User: The target is putative uridine kinase C227.14 from Schizosaccharomyces pombe.

Target sequence: MALQVDAPDVSSYDELYNRAVELLKHQQRVLIGLAGGPGSGKSTLCAILAKAWNERFGSEIVKIIPMDGFHYSLEELDRFDNPEKARALRGAEWTFDADLFYSLVRLMKKITDRELYAPSFDHAIGDPVVDDICVEPKNRILIFEGNYLLLNKPPWSDACKLYDIKAYLPVEHSVARARVAHRHLVSGLCATEEEAIERTDRNDMINLTFVEKNMVTPDIVLQQLRLKTVKTSSL

Starting nanobody, numbered sequentially along the chain: QWQLVESGGGLVQAGGSLRLSCTASGFTFSRYYMGWYRQTAGNEREWVAFITWGGKTTYADSVKGRFTISRDNAKNTVYLQMNSLKPEDTAVYYCAAVPYEGEYDYWGQGTPVTVSS

Backbone model:
């Protein structure tokens, strides 16, 4: 009797994979800009795709560079005109170092024959970690993922000219609202469900709407990740 | 205006050492990779070394173990310590903030290094 489990159905993303692999026939590095608003599940999706595509290809051809590493540090936010507001609204577009992000995208597009580095975000510290992600020449597909990657505002929009593929992961607003409110409750940021929903509506849902209203047209609109039942021997 | 000013070049005997400096102004120095390149007459510029905004270093194979790149963000200065110099290291050495907008004019004017045998 075979054991059956639920596993992510990555076949829905074969178009994205096939586009990237076709480009690799003609260029050393392919850049994918993958955007989704708060509550979209983009980080989870990217991790699952990277694992599956690296297994399919037989090497670490895919590397993920999250936008999280490009948060202004808390020390940097303290130098803003209104530091209390900057800390309270961390996650809004203007609390990220967009110029540094654009510089990195240019670097990664241009230089493919040596080790390069990107910052990460350490949730235990609550701040970016400089030079934490190593990008090697073998990493020929780079997935940049974050809320504002497709924002139609410089320098985000300048970075869009450098992505080979612009991908967007939409989320139904009621789903995003529920996911984000739950996160606020579980993290202890809010004491009640009603408080978590109110905070989500005043902050995170505004950021989601901002992204939706101000983004460039993506090349591919992705579906939400689905599960399928598989036998364990086929994992 | 962005400016990069190289210094420290000169004539040195093979096996000797030189330290190059590059002082930057007009941009947020700490936010860029800084690099050294070199060029001989009639050839394209050759990458020598990079240093990240966080201080990690990468070197061309031809100089690895002999050259050390470093930076002082407080002084907006990047350095190239060149040891065990060979006649093949003879070139004009340039620093650059990499990558950046406005393209190719963000190089310094260069500092010549001659290594005699």
């Amino acid at each position: 009797m075979a054991l059956q489990v639920d596993a992510p159905d990555v076949s829905s993303y074969d178009e994205l994979y096939n586009r990237a692999v076709e480009l690799l026939k003609h260029q050393q590095r392919v850049l994918i800009g993958l955007a989704g608003g708060p509550g979209s599940g983009k980080s989870t999706l990217c991790a699952i795709l990277a694992k599956a595509w690296n297994e399919r290809f037989g090497s670490e051809i895919v590397k993920i560079i999250p936008m999280d590493g490009f948060h202004y540090s808390l020390e940097e936010l303290d130098r803003f005109d209104n530091p209390e507001k900057a800390r309270a609204l961390r996650g809004a577009e203007w609390t990220f170092d967009a110029d540094l992000f654009y510089s990195l995208v240019r670097l990664m597009k241009k230089i493919t024959d040596r080790e390069l580095y990107a910052p990460s975000f350490d949730h235990a510290i609550g701040d970016p970690v400089v030079d934490d992600i190593c990008v090697e020449p073998k990493n020929r597909i780079l997935i940049f993922e974050g809320n504002y990657l497709l924002l139609n505002k410089p320098p985000w929009s300048d970075a869009c000219k450098l992505y080979d593929i612009k991908a967007y992961l939409p989320v139904e607003h009621s789903v995003a609202r529920a996911r984000v409110a739950h996160r606020h409750l579980v993290s202890g940021l809010c004491a009640t469900e009603e408080e978590a929903i109110e905070r989500t509506d005043r902050n995170d849902m505004i950021n989601l709407t901002f992204v939706e209203k101000n983004m460039v047209t993506p090349d591919i609109v992705l579906q939400q990740l689905r599960l399928k039942t598989v036998k364990t021997s086929s994992l | 205006q962005w400016q990069l000013v190289e210094s420290g070049g000169g004539l040195v005997q093979a096996g000797g050492s030189l330290r190059l400096s590059c002082t930057a102004s007009g941009f947020t120095f700490s936010r860029y990779y800084m690099g050294w390149y070199r060029q001989t007459a009639g050839n394209e510029r050759e990458w020598v070394a990079f240093i990240t905004w966080g201080g990690k270093t990468t070197y061309a194979d031809s100089v690895k173990g002999r050259f050390t790149i470093s930076r002082d963000n407080a002084k907006n200065t990047v350095y190239l310590q060149m040891n065990s110099l060979k006649p093949e290291d003879t070139a004009v050495y340039y620093c650059a903030a990499v990558p950046y907008e406005g393209e190719y004019d963000y190089w310094g004017q260069g500092t010549p290094v001659t290594v005699s045998s």

Expert: All structures and effects here come from computation and interface scoring, not from experiment.

User: What does S to R at position 30 of the binder do?

Expert: It is predicted to bind worse, though with some doubt, so the starting design stays. S30 has no stable contact, whereas R30 forms a salt bridge with target E76. It also approaches target R79, and that repulsion may cancel the gain.

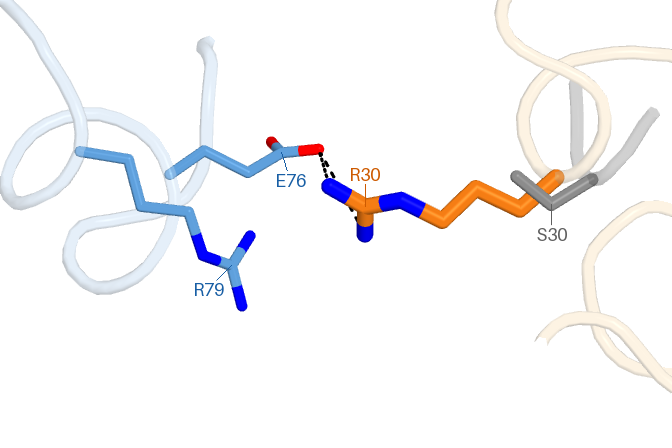
S to R at position 30 near target E76 and R79, with the old side chain gray, the new one orange and target residues blue. The close-ups each come from a single predicted structure, whose polar contacts are dashed; the text goes by what most predictions agree on, which may be fewer bonds.

User: What about W to L at position 53, Y to E at 100 and E to P at 101?

Expert: Predicted affinity increases greatly, making this the best design so far. In CDR3, Y100 only grazes target R106, while E100 makes a backbone hydrogen bond to it and a salt bridge with target K110. Position 101 stays marginal. In CDR2, L53 keeps target L104 but loses L100 and P119. The new charge pairing plausibly drives the gain, though no mutation is isolated.

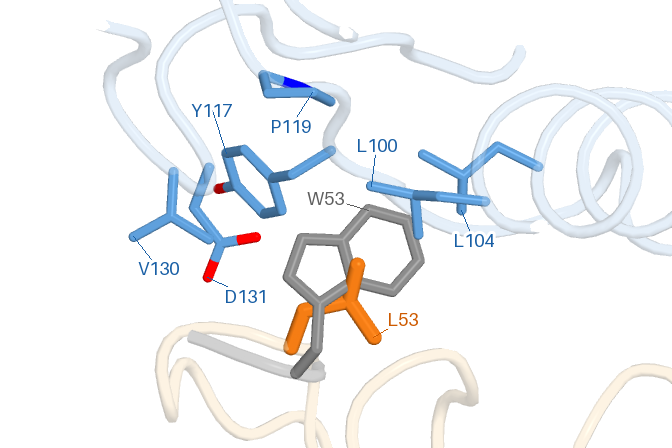
W to L at position 53, with target L100, L104 and P119.

User: From there, Y to W at position 33 and G to E at 102?

Expert: The pair is computed to be unfavorable and is dropped. W33 still rests against target L107 and L116 and adds Y117, but loses the tyrosine's hydrogen bond to the Y117 backbone. E102 gains a salt bridge with target R106 and a hydrogen bond to target Y102. Losing the hydroxyl, or glycine's flexibility, may outweigh these gains.

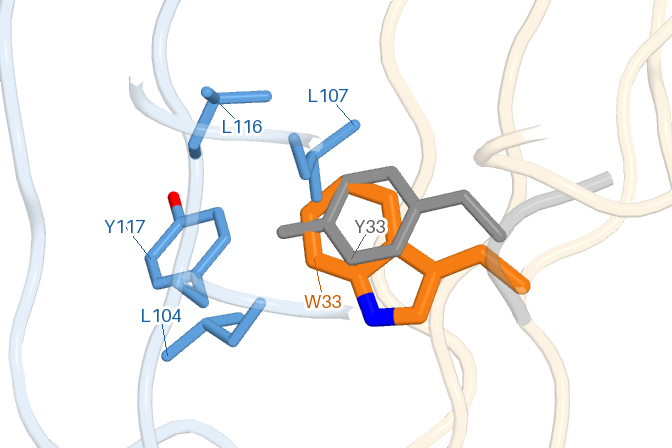
Y to W at position 33, with target L107, L116 and Y117.

User: And Y to W at position 33 with L to Y at 53 and G to N at 54?

Expert: This is predicted to bind far more weakly and is discarded. Beforehand, Y33 and G54 hydrogen-bond to target Y117 and D131 respectively, and L53 touches target L104. Afterward the binder cannot be placed reliably, so crowding by three larger residues is only a guess.

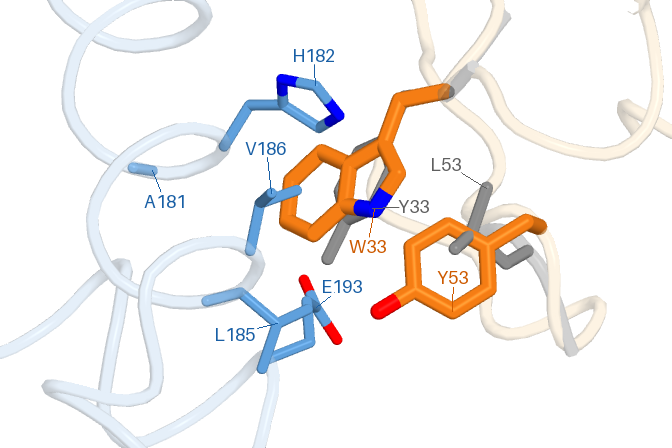
Y to W at position 33 and L to Y at 53, with the old binder laid onto the new pose near target H182, L185 and V186.

User: How about L to W at position 53, T to I at 58 and V to I at 98?

Expert: This step is predicted to bind better, and all three carry forward. W53 reaches target L100 as well as L104. I58 lies against target E115 and Y117, where threonine has no lasting contact. I98 keeps target L107 but loses I111. Broader nonpolar coverage by CDR2 is a likely explanation, though the credit cannot be divided.

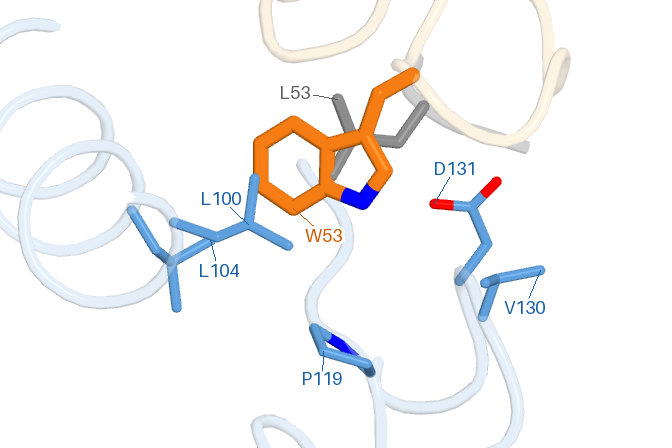
L to W at position 53, with target L100 and L104.

User: S to R at position 30, A to T at 97 and E to D at 103?

Expert: Predicted affinity decreases, so none is kept. R30 gains a salt bridge with target E76, while binder positions 97 and 103 have no stable contact before or after. The contacts do not explain the loss.

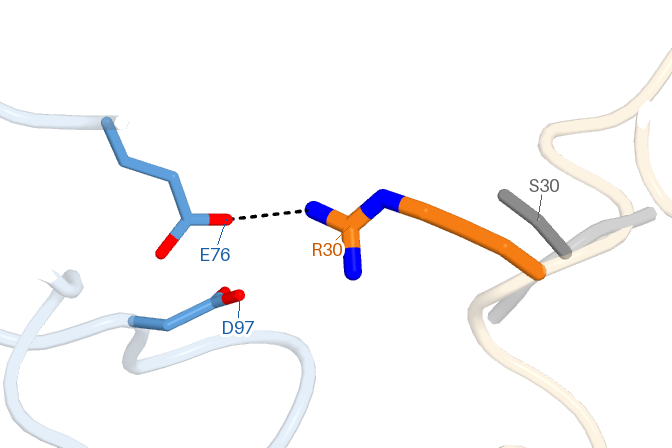
S to R at position 30, with target E76 and D97.

User: What does G to D at position 102 do alone?

Expert: It is inferior by the score, so glycine stays. D102 turns a glancing contact with target R106 into a backbone hydrogen bond, but binder F50 and T52 lose their packing on target L116 and D131, respectively. An acid here may shift how the binder sits.

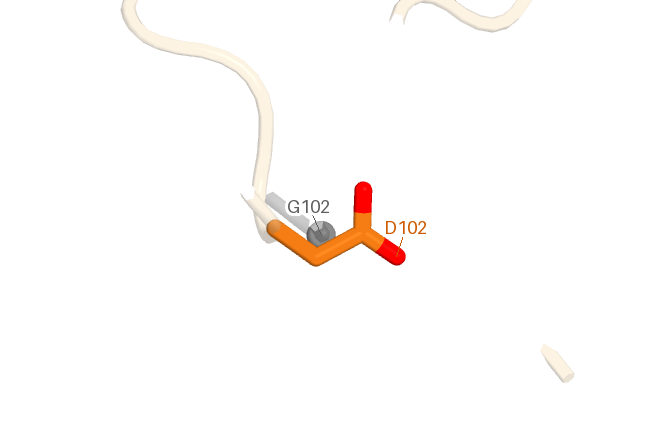
G to D at position 102, with no target residue close enough to draw.

User: S to R at position 30, A to T at 96 and E to D at 103?

Expert: Predicted binding is about the same, and the best design so far stands. None of these positions holds a target contact before or after. The earlier, similar trio has its threonine at 97 instead, suggesting that T97 is the liability there.

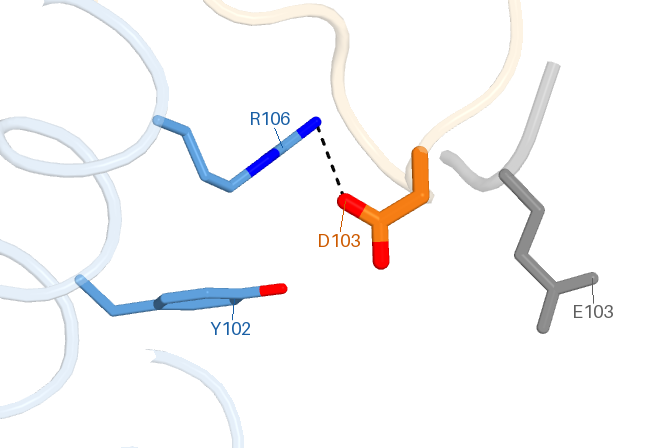
E to D at position 103, with target Y102 and R106.

User: W to F at position 53, E to D at 103 and Y to F at 104?

Expert: The score is essentially unchanged, so these are not adopted. F53 covers target L100 and L104 as tryptophan does, so the smaller ring seems sufficient. D103 remains unengaged. F104 newly meets target K110 and binder R31 pairs with target D99, while I58 loses target E115.

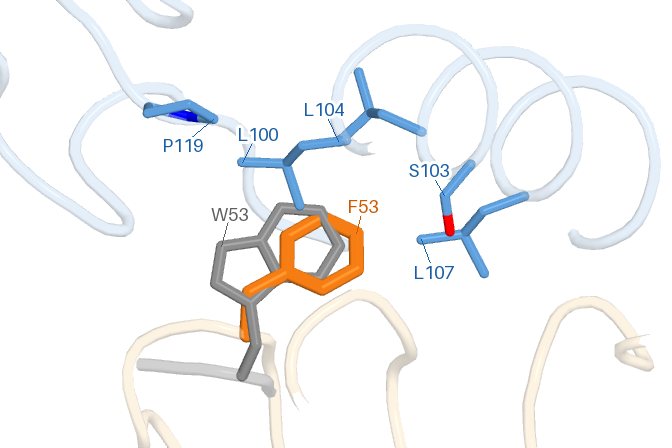
W to F at position 53, with target L100 and L104.

User: G to T at position 102 and E to G at 103?

Expert: This is computed to be roughly neutral and is not kept. A faint contact with target R106 simply passes from binder position 102 to 103. Glycine at 102 therefore appears replaceable, at least with another glycine next door.

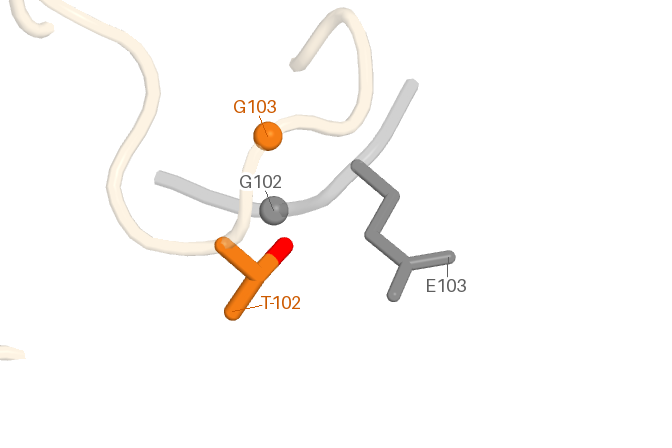
G to T at position 102 and E to G at 103, with no target residue near enough to show.

User: What about S to R at position 30, W to F at 53, I to Q at 58 and E to N at 103?

Expert: The set is slightly superior by the score and becomes the best design so far. R30 gains salt bridges with target E76 and D97, and neighboring R31 adds one with target D99. F53 retains target L100 and L104. Q58 trades packing on target Y117 for a hydrogen bond to the E115 backbone. N103, unlike the glutamate, hydrogen-bonds to target Y102 and R106. Any of these could contribute.

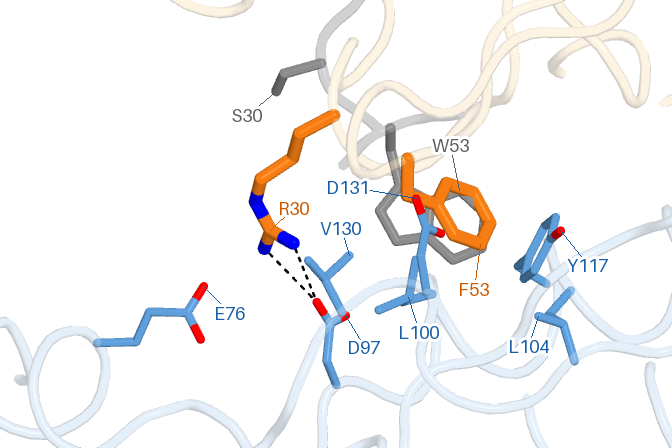
W to F at position 53 and S to R at 30, with target E76, D97, L100 and L104.

User: Q to I at position 58 and Y to F at 104?

Expert: Predicted affinity hardly moves, and neither is retained. I58 regains target Y117 but gives up the hydrogen bond to the E115 backbone, perhaps an even trade. Neither ring at binder position 104 engages the target steadily.

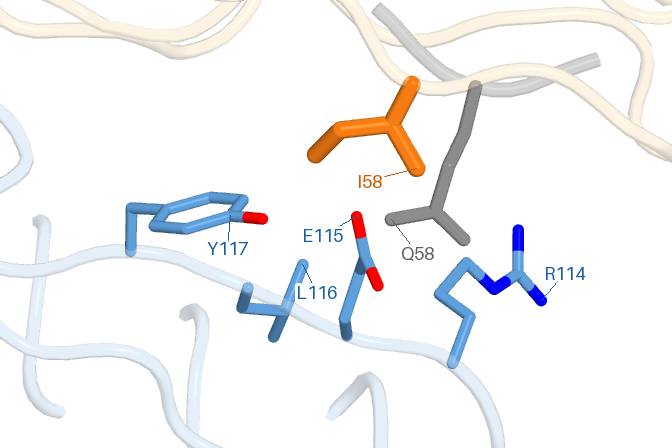
Q to I at position 58, with target E115 and Y117.

User: And Q to I at position 58 with Y to S at 106?

Expert: This pair is predicted to bind more tightly and carries forward. I58 makes the same trade, and binder T52 again settles against target Y117 and D131. Comparison with the previous step points toward S106, but neither it nor the tyrosine holds a target contact, so any benefit may be indirect, perhaps through CDR3 shape.

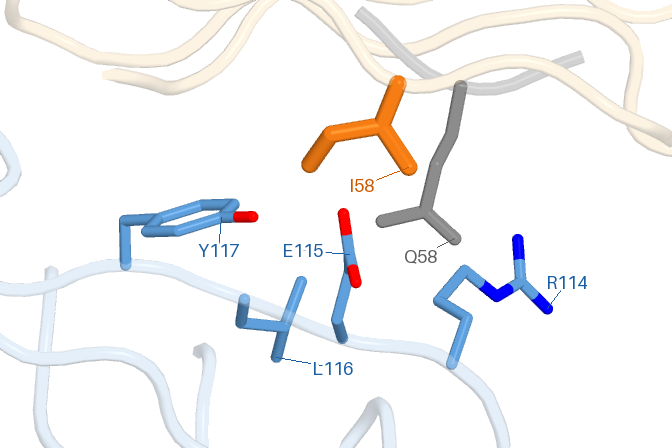
Q to I at position 58, beside target R114, E115, L116 and Y117.

User: I to H at position 58, N to D at 103 and S to H at 106?

Expert: The combination is computed to be unfavorable and is dropped. H58 keeps target E115 but loses Y117, and binder T52 and F50 also lose some packing. Positions 103 and 106 remain without stable partners. The more polar histidine may cover the target's tyrosine less well than isoleucine does.

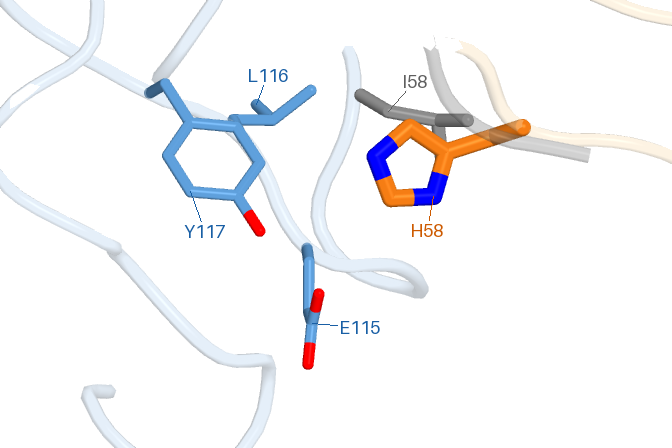
I to H at position 58, with target E115, L116 and Y117.

User: N to D at position 103 and S to Y at 106?

Expert: Predicted affinity decreases slightly, so the best design so far stays. Neither position has a steady contact before or after, leaving the result unexplained, although it fits a modest preference for serine at 106.

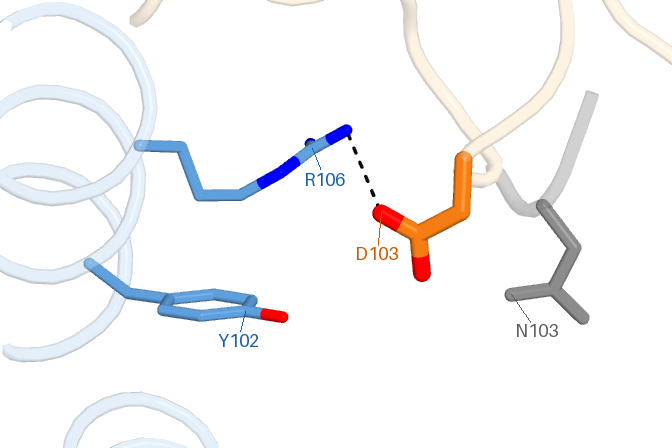
N to D at position 103, with target Y102 and R106.

User: N to D at position 103 and Y to F at 104?

Expert: The design is predicted to bind about equally well, and the mutations are not kept. Old and new residues alike lack persistent target contacts, which may explain the tolerance.

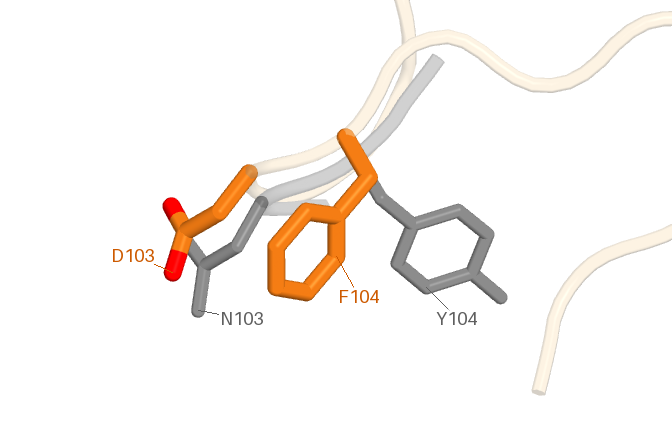
N to D at position 103 and Y to F at 104, with no target residue within drawing range.

User: Which design is best overall, and what does this target want?

Expert: The best design, predicted to bind far better than the start, is: QWQLVESGGGLVQAGGSLRLSCTASGFTFRRYYMGWYRQTAGNEREWVAFITFGGKTIYADSVKGRFTISRDNAKNTVYLQMNSLKPEDTAVYYCAAIPEPGNYDSWGQGTPVTVSS

It carries R30, F53, I58, I98, E100, P101, N103 and S106, and its interface is modelled with confidence.

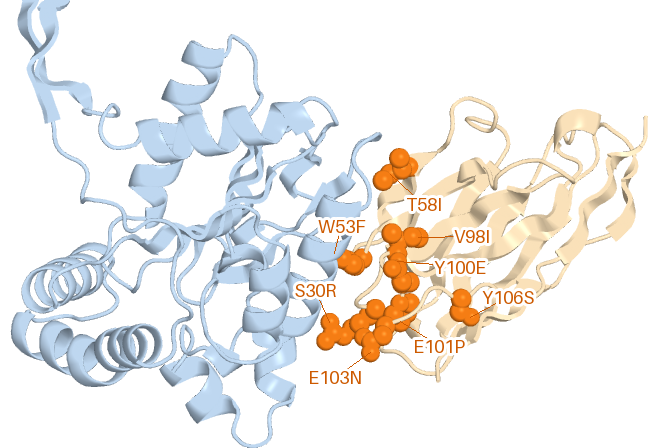
The final complex, with the target pale blue, the binder pale orange and side chains that differ from the start as orange spheres.

The predictions favor a nonpolar center flanked by complementary charges. In the center, they favor a hydrophobic residue such as phenylalanine at 53 against target L100 and L104, and isoleucine at 58 against target E115 and Y117. Binder Y33, F50, I98 and P99 together cover target L107, I111 and L116, with Y33 also hydrogen-bonding to the Y117 backbone. Binder W47 rests on target R114, while T52 and K56 hold target Y117 and D131.

At the edges, the predictions favor glutamate at 100 facing target R106 and K110, part of the largest gain, and arginine at 31 facing target D97 and D99. Arginine at 30 gives mixed results, and serine at 106 seems to help indirectly.

They disfavor acids at binder position 102 and the combinations containing W33, T97 or H58, above all the joint enlargement of 33, 53 and 54. An added salt bridge alone does not ensure better predicted binding.